The nanobody covered a patch on its target, a RidA family protein from Pseudomonadota, made of a helical stretch and two loops. This surface offered hydrophobic side chains to pack against, along with aspartates and exposed backbone for polar contacts. Nothing was measured: all structures and effects on binding were computed.

Target sequence: MIIRTNPDVGYLGADIFDAFAFRQSVKAGDTYYYAGVAPLKGTLDSLELVGKDDMTAQFNYILDVIDACLKADGLDRSKLATWTFYTTDIKAFMEVMPGILGPWVGEHRPSSTTVEVRAFVHPDQLLEITATAVAA

Starting nanobody: EVQLVESGGGLVQAGGSLGLSCSASGLPIKYASMGWYRQAPGKQREFVARITTKGETNYADTVKGRFTISRDNAKNTVYLQMNSLKPEDTAVYYCSSLFLGFLEYWGQGTLVTVSS

Computed backbone of the complex, before any changes:
Amino acid sequence: MIIRTNPDVGYLGADIFDAFAFRQSVKAGDTYYYAGVAPLKGTLDSLELVGKDDMTAQFNYILDVIDACLKADGLDRSKLATWTFYTTDIKAFMEVMPGILGPWVGEHRPSSTTVEVRAFVHPDQLLEITATAVAA
Amino acid sequence: EVQLVESGGGLVQAGGSLGLSCSASGLPIKYASMGWYRQAPGKQREFVARITTKGETNYADTVKGRFTISRDNAKNTVYLQMNSLKPEDTAVYYCSSLFLGFLEYWGQGTLVTVSS
Repeated sequence: MIIRTNPDVGYLGADIFDAFAFRQSVKAGDTYYYAGVAPLKGTLDSLELVGKDDMTAQFNYILDVIDACLKADGLDRSKLATWTFYTTDIKAFMEVMPGILGPWVGEHRPSSTTVEVRAFVHPDQLLEITATAVAA
Repeated sequence: EVQLVESGGGLVQAGGSLGLSCSASGLPIKYASMGWYRQAPGKQREFVARITTKGETNYADTVKGRFTISRDNAKNTVYLQMNSLKPEDTAVYYCSSLFLGFLEYWGQGTLVTVSS
């Protein structure tokens, strides 16, 4: 059975999920698939970008949202199996990533992919992260 | 392609009423904040009215109580009812759409002239 939810974690409003036909958390068996988290917050009428021109601020916000979504599903960071980092500025991201990511994940290291992309939905967005967790 | 097309402009006597409409294509307006702006000759474009996706409205102080914005999502149309018109309401009225806070679309405008 597949369970689809939008955890109430101060990220996106329900109208965003409905307008773009997605859910933030999709559970299939023991596996949780999280939609890409962007450095955005609000509703269709109030959407704003967090951390303009600030890779560190965007990164920390996205990590906070992922952490909150995990907790809402009864999980924690140790359950992350894999994640993919998408950025428009690979050099800037790789410069800040080790100092932030290491302390955040601790000893429970997910598999990962990091790639540079041309653009995101918001013109000031520098980073987006997708993640998959396993409860077992 | 998103297009906004205004209609209903014209000449009206002071104290009269006029209804504007804006037909949208290429974007379901149910997902966008819609608004009206106006520009008098030699003046900057100014805010008139806005209506959110949830139907919440805001008005410029100069038109509050006289103008009413509304939306019909099924017809993909937004309206501006203008009552108690004054000569200073003379302007080109522009329909606007704001999708996701940064995707802006504008109509070509419709002229409203209020004679004294």

Residues are numbered sequentially along each chain, not by an antibody scheme. At the start, the binder's CDR1 loop lay against target Ala19 and Leu44, CDR2 met Asp15 and Asp45, and CDR3 covered Phe20, Leu47 and Val121 through Pro123. Each trial edited the baseline, meaning the best binder so far.

The first trial changed tyrosine 31 to valine and leucine 103 to tyrosine. Tyr31 had rested on target Ala19 and Leu44, while Leu103 had no lasting contact. The pair was predicted to bind better and became the baseline. Val31 kept the same partners, Tyr103 hydrogen-bonded to the backbone of target Val121, and binder Thr53 gained packing against Leu44. The new bond plausibly helped, though neither edit was tested alone.

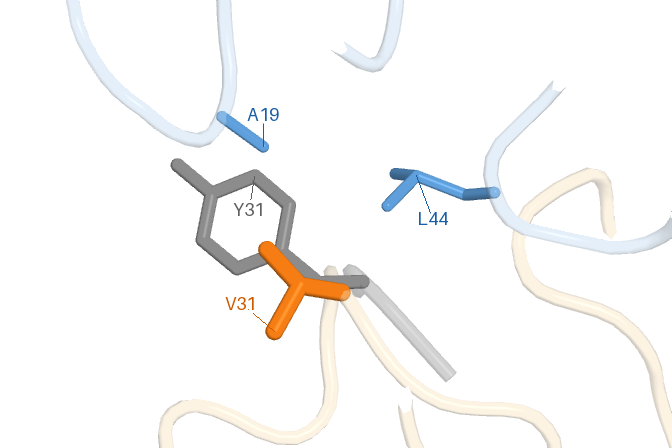
Tyrosine 31 to valine beside target Ala19 and Leu44, with the old side chain gray, the new one orange and target residues blue. Only one of the repeated predictions is pictured each time, with dashes for its possible hydrogen bonds; the text follows the consensus of the predictions, so the two can differ.

The second trial changed lysine 30 to arginine, serine 33 to arginine and phenylalanine 102 to tryptophan. Lys30 had no stable partner, Ser33 grazed target Asp45, and Phe102 lay against Leu47, Val121, His122 and Pro123. This variant outperformed the baseline in silico, and all three edits were kept. The arginines only brushed the target, whereas Trp102 retained the old packing, reached Leu40 and hydrogen-bonded to the Val121 backbone. Its larger ring and NH donor offered the likeliest explanation, without proving it.

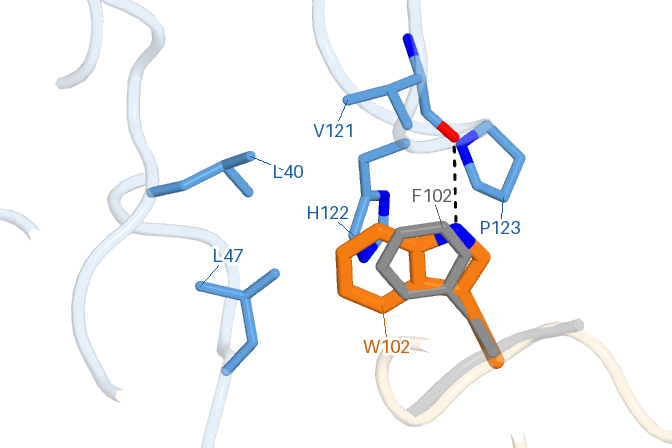
Phenylalanine 102 to tryptophan among target Leu40, Leu47, Val121, His122 and Pro123.

The third trial changed phenylalanine 99, which packed against target Phe20, to leucine. Predicted binding was about the same, and the baseline stayed. Leu99 made only glancing contact with Phe20, so looser packing here appeared tolerable.

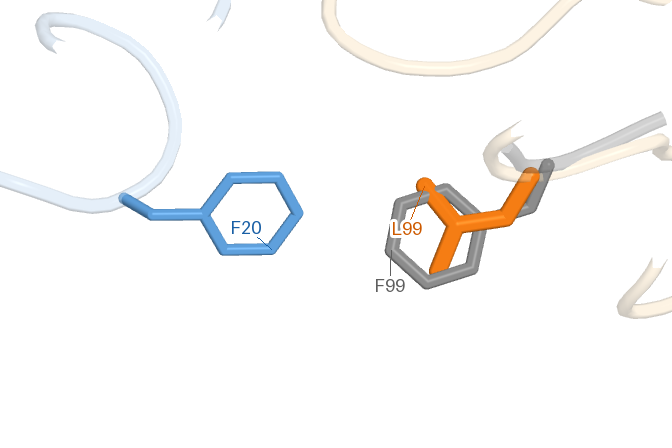
Phenylalanine 99 to leucine beside target Phe20.

At the same contact with target Phe20, the fourth trial changed phenylalanine 99 to isoleucine. It came out behind in the prediction and was dropped. Like leucine, isoleucine scarcely reached Phe20, so the contacts did not explain the difference. Its branching close to the backbone may have suited the loop less well.

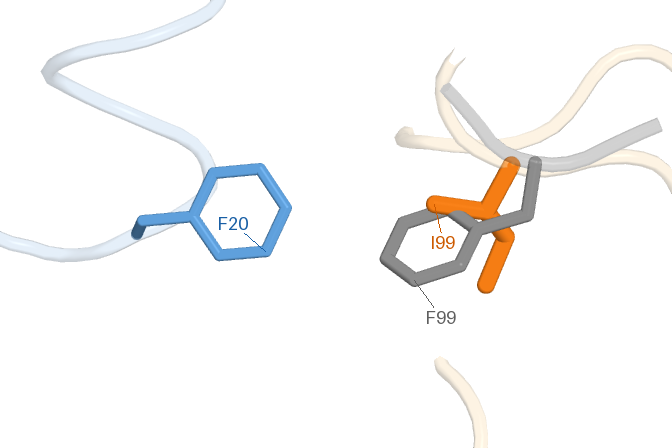
Phenylalanine 99 to isoleucine beside target Phe20.

The fifth trial changed glycine 101, which had no persistent target contact, to asparagine. The edit was expected to enhance affinity and joined the baseline. Asn101 hydrogen-bonded to the backbone of target Leu47, and binder Arg33 now bonded to the backbone of Asp45. A short amide apparently fitted the edge of this target loop and may have steadied its neighbors.

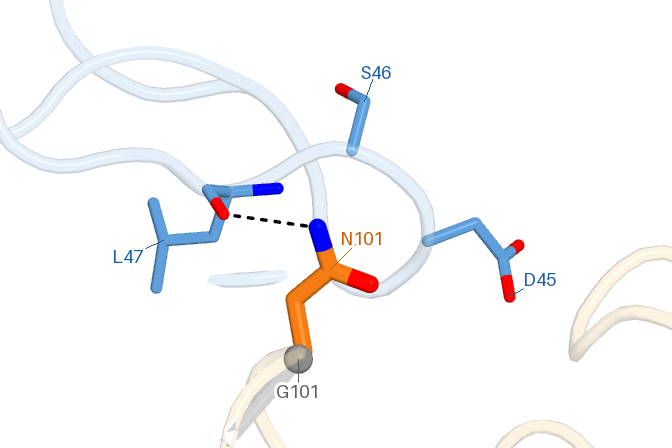
Glycine 101 to asparagine near target Asp45, Ser46 and Leu47.

The sixth trial changed arginine 33 to serine, asparagine 101 to glycine and tryptophan 102 to phenylalanine. The outgoing residues had bonded to the target backbone at Asp45, Leu47 and Val121, respectively. The variant underperformed in silico and was set aside. Those bonds disappeared, as did the packing on Leu40. Together the losses probably mattered, but their shares could not be separated.

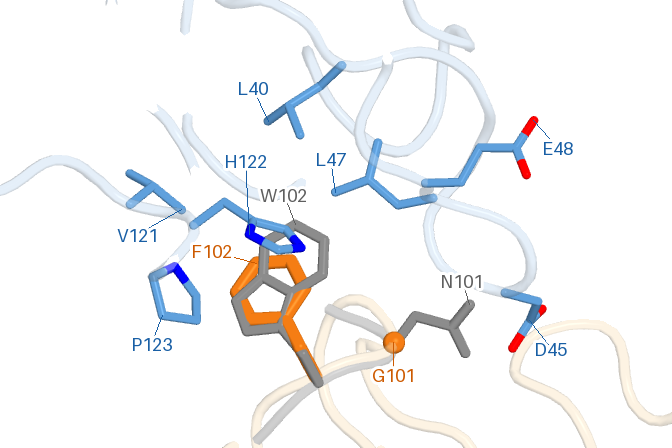
Tryptophan 102 to phenylalanine and asparagine 101 to glycine, with target residues including Leu40, Leu47 and Val121.

In the seventh trial, the edits were threonine 53 to arginine and leucine 100 to tyrosine. Thr53 had packed against target Leu44 and Asp45, bonding to the latter through both backbone and side chain, while Leu100 touched Phe20 and Leu47. The design was predicted to bind far worse and was discarded. It could not be placed reliably on the target, so its contacts were unknown. Either larger side chain might have crowded a close fit.

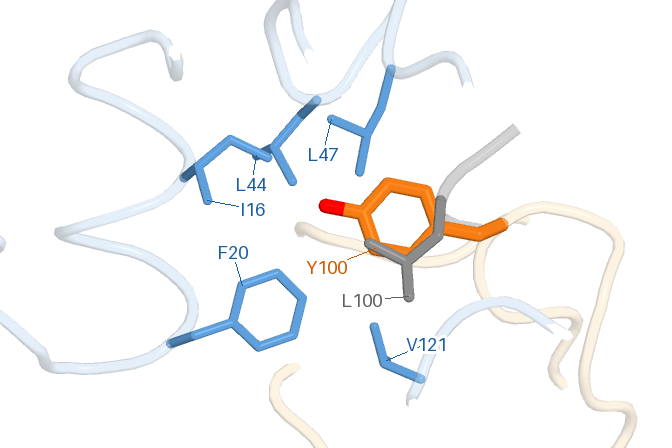
Leucine 100 to tyrosine, with target Ile16, Phe20, Leu44, Leu47 and Val121.

The eighth trial changed threonine 52 to lysine, tryptophan 102 to proline and tyrosine 103 to isoleucine. Thr52 had leaned on target Asp45, Trp102 spanned both target loops, and both aromatics bonded to the Val121 backbone. The prediction put this variant far behind, leaving the baseline in place. Lys52 still met Asp45, but Pro102 reached only His122 and Pro123, and Ile103 only Pro123. The bonds to Val121 vanished, along with that from binder Arg33 to Asp45. A new backbone bond between binder Asn101 and target His122 seemingly could not compensate.

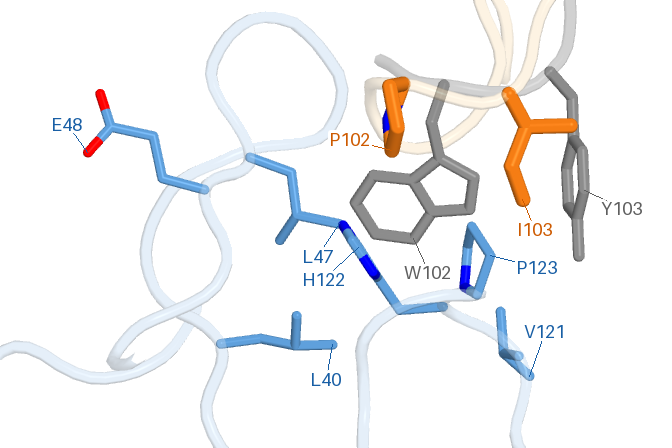
Tryptophan 102 to proline and tyrosine 103 to isoleucine near target Leu40, Leu47 and Val121 through Pro123.

The ninth trial changed arginine 33 to asparagine and tyrosine 103 to asparagine, replacing residues bonded to the target backbone at Asp45 and Val121. These edits were expected to reduce affinity sharply and were not kept. Asn33 only skimmed Asp45, and Asn103 found no regular partner. Binder Thr52 also lost its packing on Asp45, although Lys54 gained a salt bridge to that aspartate. Asparagine can form hydrogen bonds, but it probably lacked the reach at these positions.

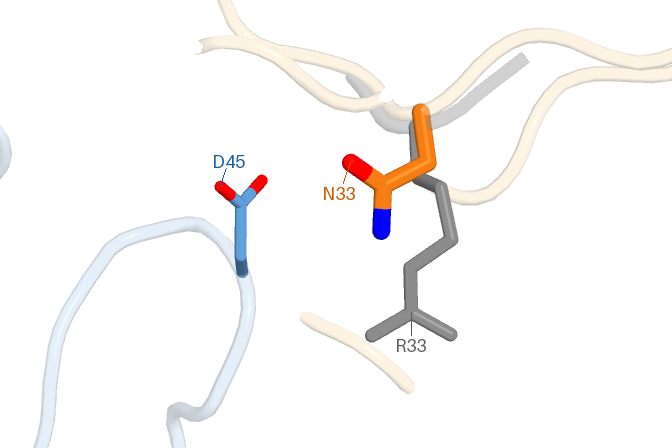
Arginine 33 to asparagine beside target Asp45.

The tenth trial combined threonine 53 to tryptophan, phenylalanine 99 to asparagine and leucine 100 to tyrosine. Thr53 had held target Leu44 and Asp45, while the other two shared Phe20 and Leu100 also met Leu47. The combination greatly underperformed in silico and was dropped. No dependable bound arrangement emerged. Added bulk at 53 and 100, or polarity at 99, could have been responsible.

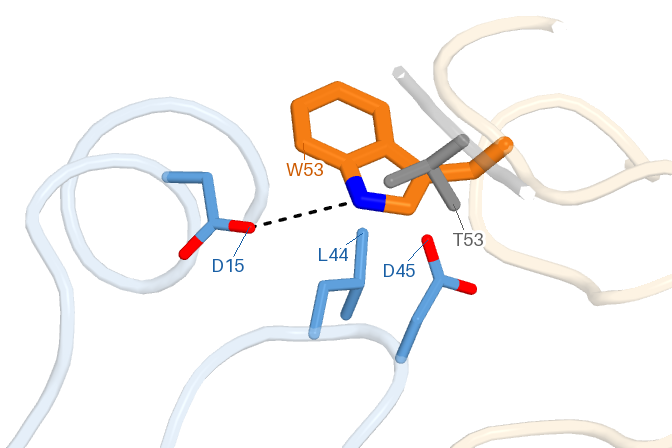
Threonine 53 to tryptophan, with target Asp15, Leu44 and Asp45.

The eleventh trial changed asparagine 101 to glycine and tryptophan 102 to phenylalanine, this time leaving Arg33. The old side chains had bonded to the backbone of target Leu47 and Val121. The variant was predicted to bind worse, so the baseline held. Those bonds and the Leu40 contact were lost, and binder Arg33 let go of the Asp45 backbone. This suggested that the arginine's bond depended on support from CDR3.

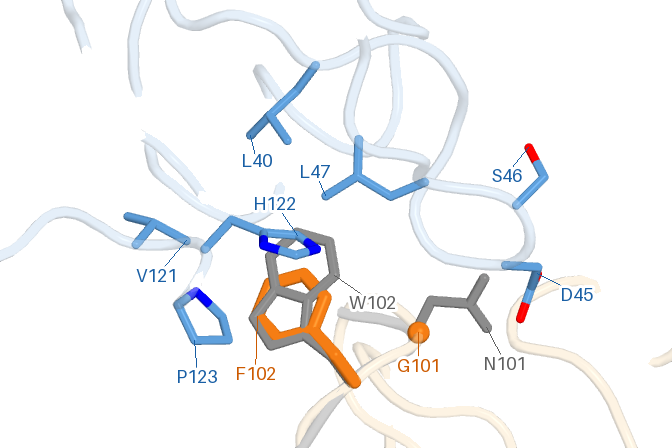
Tryptophan 102 to phenylalanine and asparagine 101 to glycine near target Leu40, Asp45 through Leu47 and Val121 through Pro123.

The twelfth trial changed arginine 30 to tyrosine, threonine 52 to leucine and tryptophan 102 to arginine. Arg30 had grazed target Ala19, Thr52 touched Asp45, and Trp102 bridged the two target loops. This design came out far behind in the prediction and was not retained. Tyr30 brushed Leu44 and Leu52 stayed on Asp45, but Arg102 kept only His122 and Pro123. Binder Asn101 gained packing against Asp45 and Leu47. A flexible, charged chain was probably a poor substitute for a broad ring among hydrophobic residues, though the other edits may have contributed.

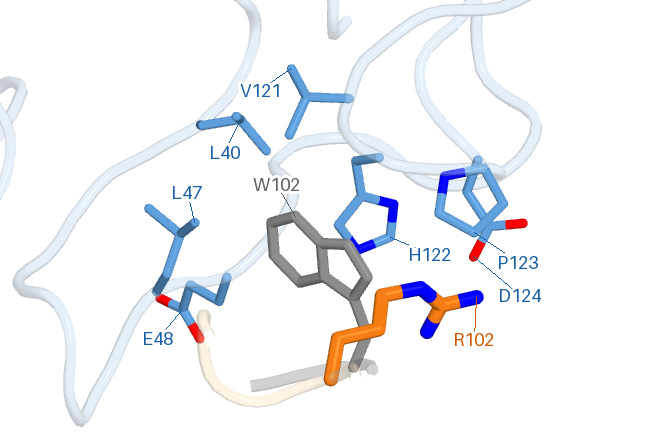
Tryptophan 102 to arginine near target Leu40, Leu47, Glu48 and Val121 through Asp124.

The thirteenth trial changed asparagine 101, bonded to the backbone of target Leu47, to tyrosine. A large reduction in affinity was expected, and asparagine stayed. Tyr101 touched Asp45 and Leu47 only lightly, without the bond, and binder Arg33 lost its own bond to Asp45. Taken with the glycine results, this pointed to a position suited to a compact polar group.

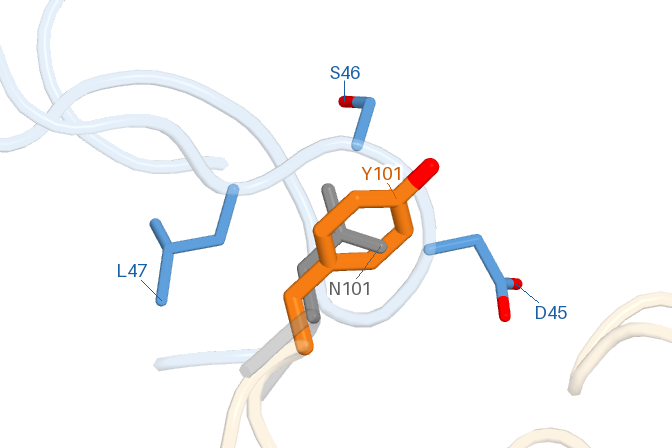
Asparagine 101 to tyrosine near target Asp45, Ser46 and Leu47.

The fourteenth trial changed leucine 100, seated against target Phe20 and Leu47, to arginine. The variant was predicted to bind much worse and was set aside. Arg100 packed against Phe20 and Val121 but left Leu47, and binder Arg33 again lost its bond to Asp45. Placing a charge among these nonpolar side chains was probably costly.

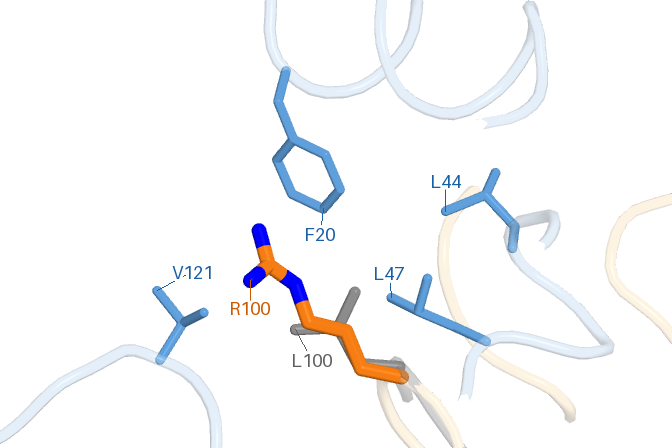
Leucine 100 to arginine among target Phe20, Leu44, Leu47 and Val121.

The fifteenth trial changed arginine 30 to aspartate and threonine 52 to valine. Arg30 had just reached target Ala19, and Thr52 rested on Asp45. The pair underperformed in silico and was not adopted. Asp30 had no sustained contact, while Val52 still packed against Asp45, so the contacts explained little. An added negative charge near an acidic surface, or the loss of threonine's hydroxyl, might have been unfavorable.

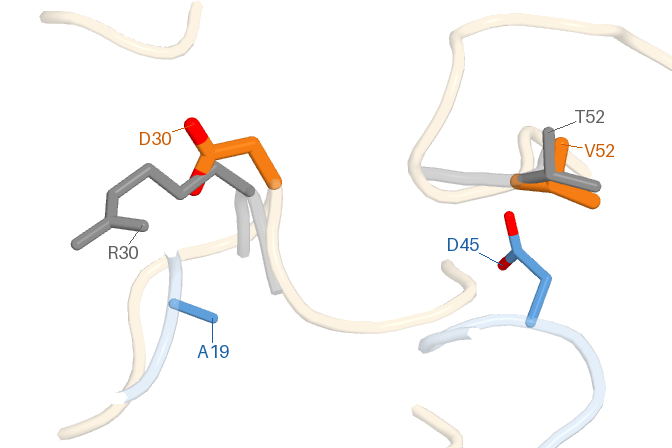
Threonine 52 to valine and arginine 30 to aspartate, with target Ala19 and Asp45.

The best design overall came from the fifth trial and carried Arg30, Val31, Arg33, Asn101, Trp102 and Tyr103. It was predicted to bind far better than the starting nanobody, with moderate confidence in the modelled interface.

Final nanobody: EVQLVESGGGLVQAGGSLGLSCSASGLPIRVARMGWYRQAPGKQREFVARITTKGETNYADTVKGRFTISRDNAKNTVYLQMNSLKPEDTAVYYCSSLFLNWYEYWGQGTLVTVSS

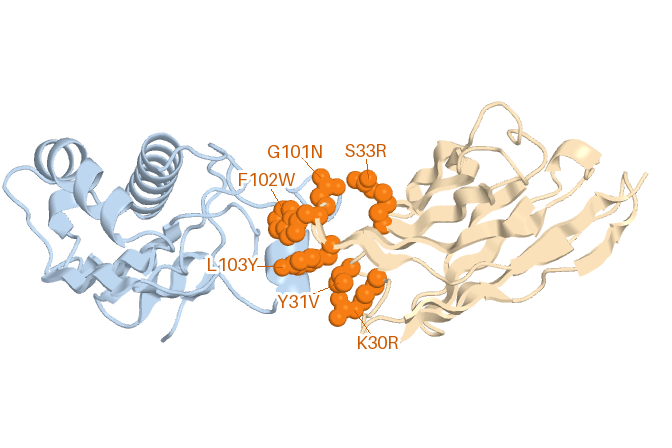
The final complex, with the target pale blue, the binder pale orange and side chains that differ from the start as orange spheres.

Against this target, the predictions favored hydrophobic packing combined with hydrogen bonds to exposed backbone. CDR3 carried most of the interface: phenylalanine or leucine at 99 beside target Phe20, leucine at 100 against Phe20 and Leu47, a small amide at 101 for the Leu47 backbone, and hydrogen-bonding aromatics at 102 and 103 for the Val121 backbone. Around target Asp45, the favored design kept small polar threonines at 52 and 53 and a long donor at 33, while binder Val31 covered Leu44 and Lys54 paired with Asp15. Single edits argued against isoleucine at 99, arginine at 100, and glycine or tyrosine at 101. Less certainly, combined edits argued against bulk at 53 and against giving up the rings at 102 and 103.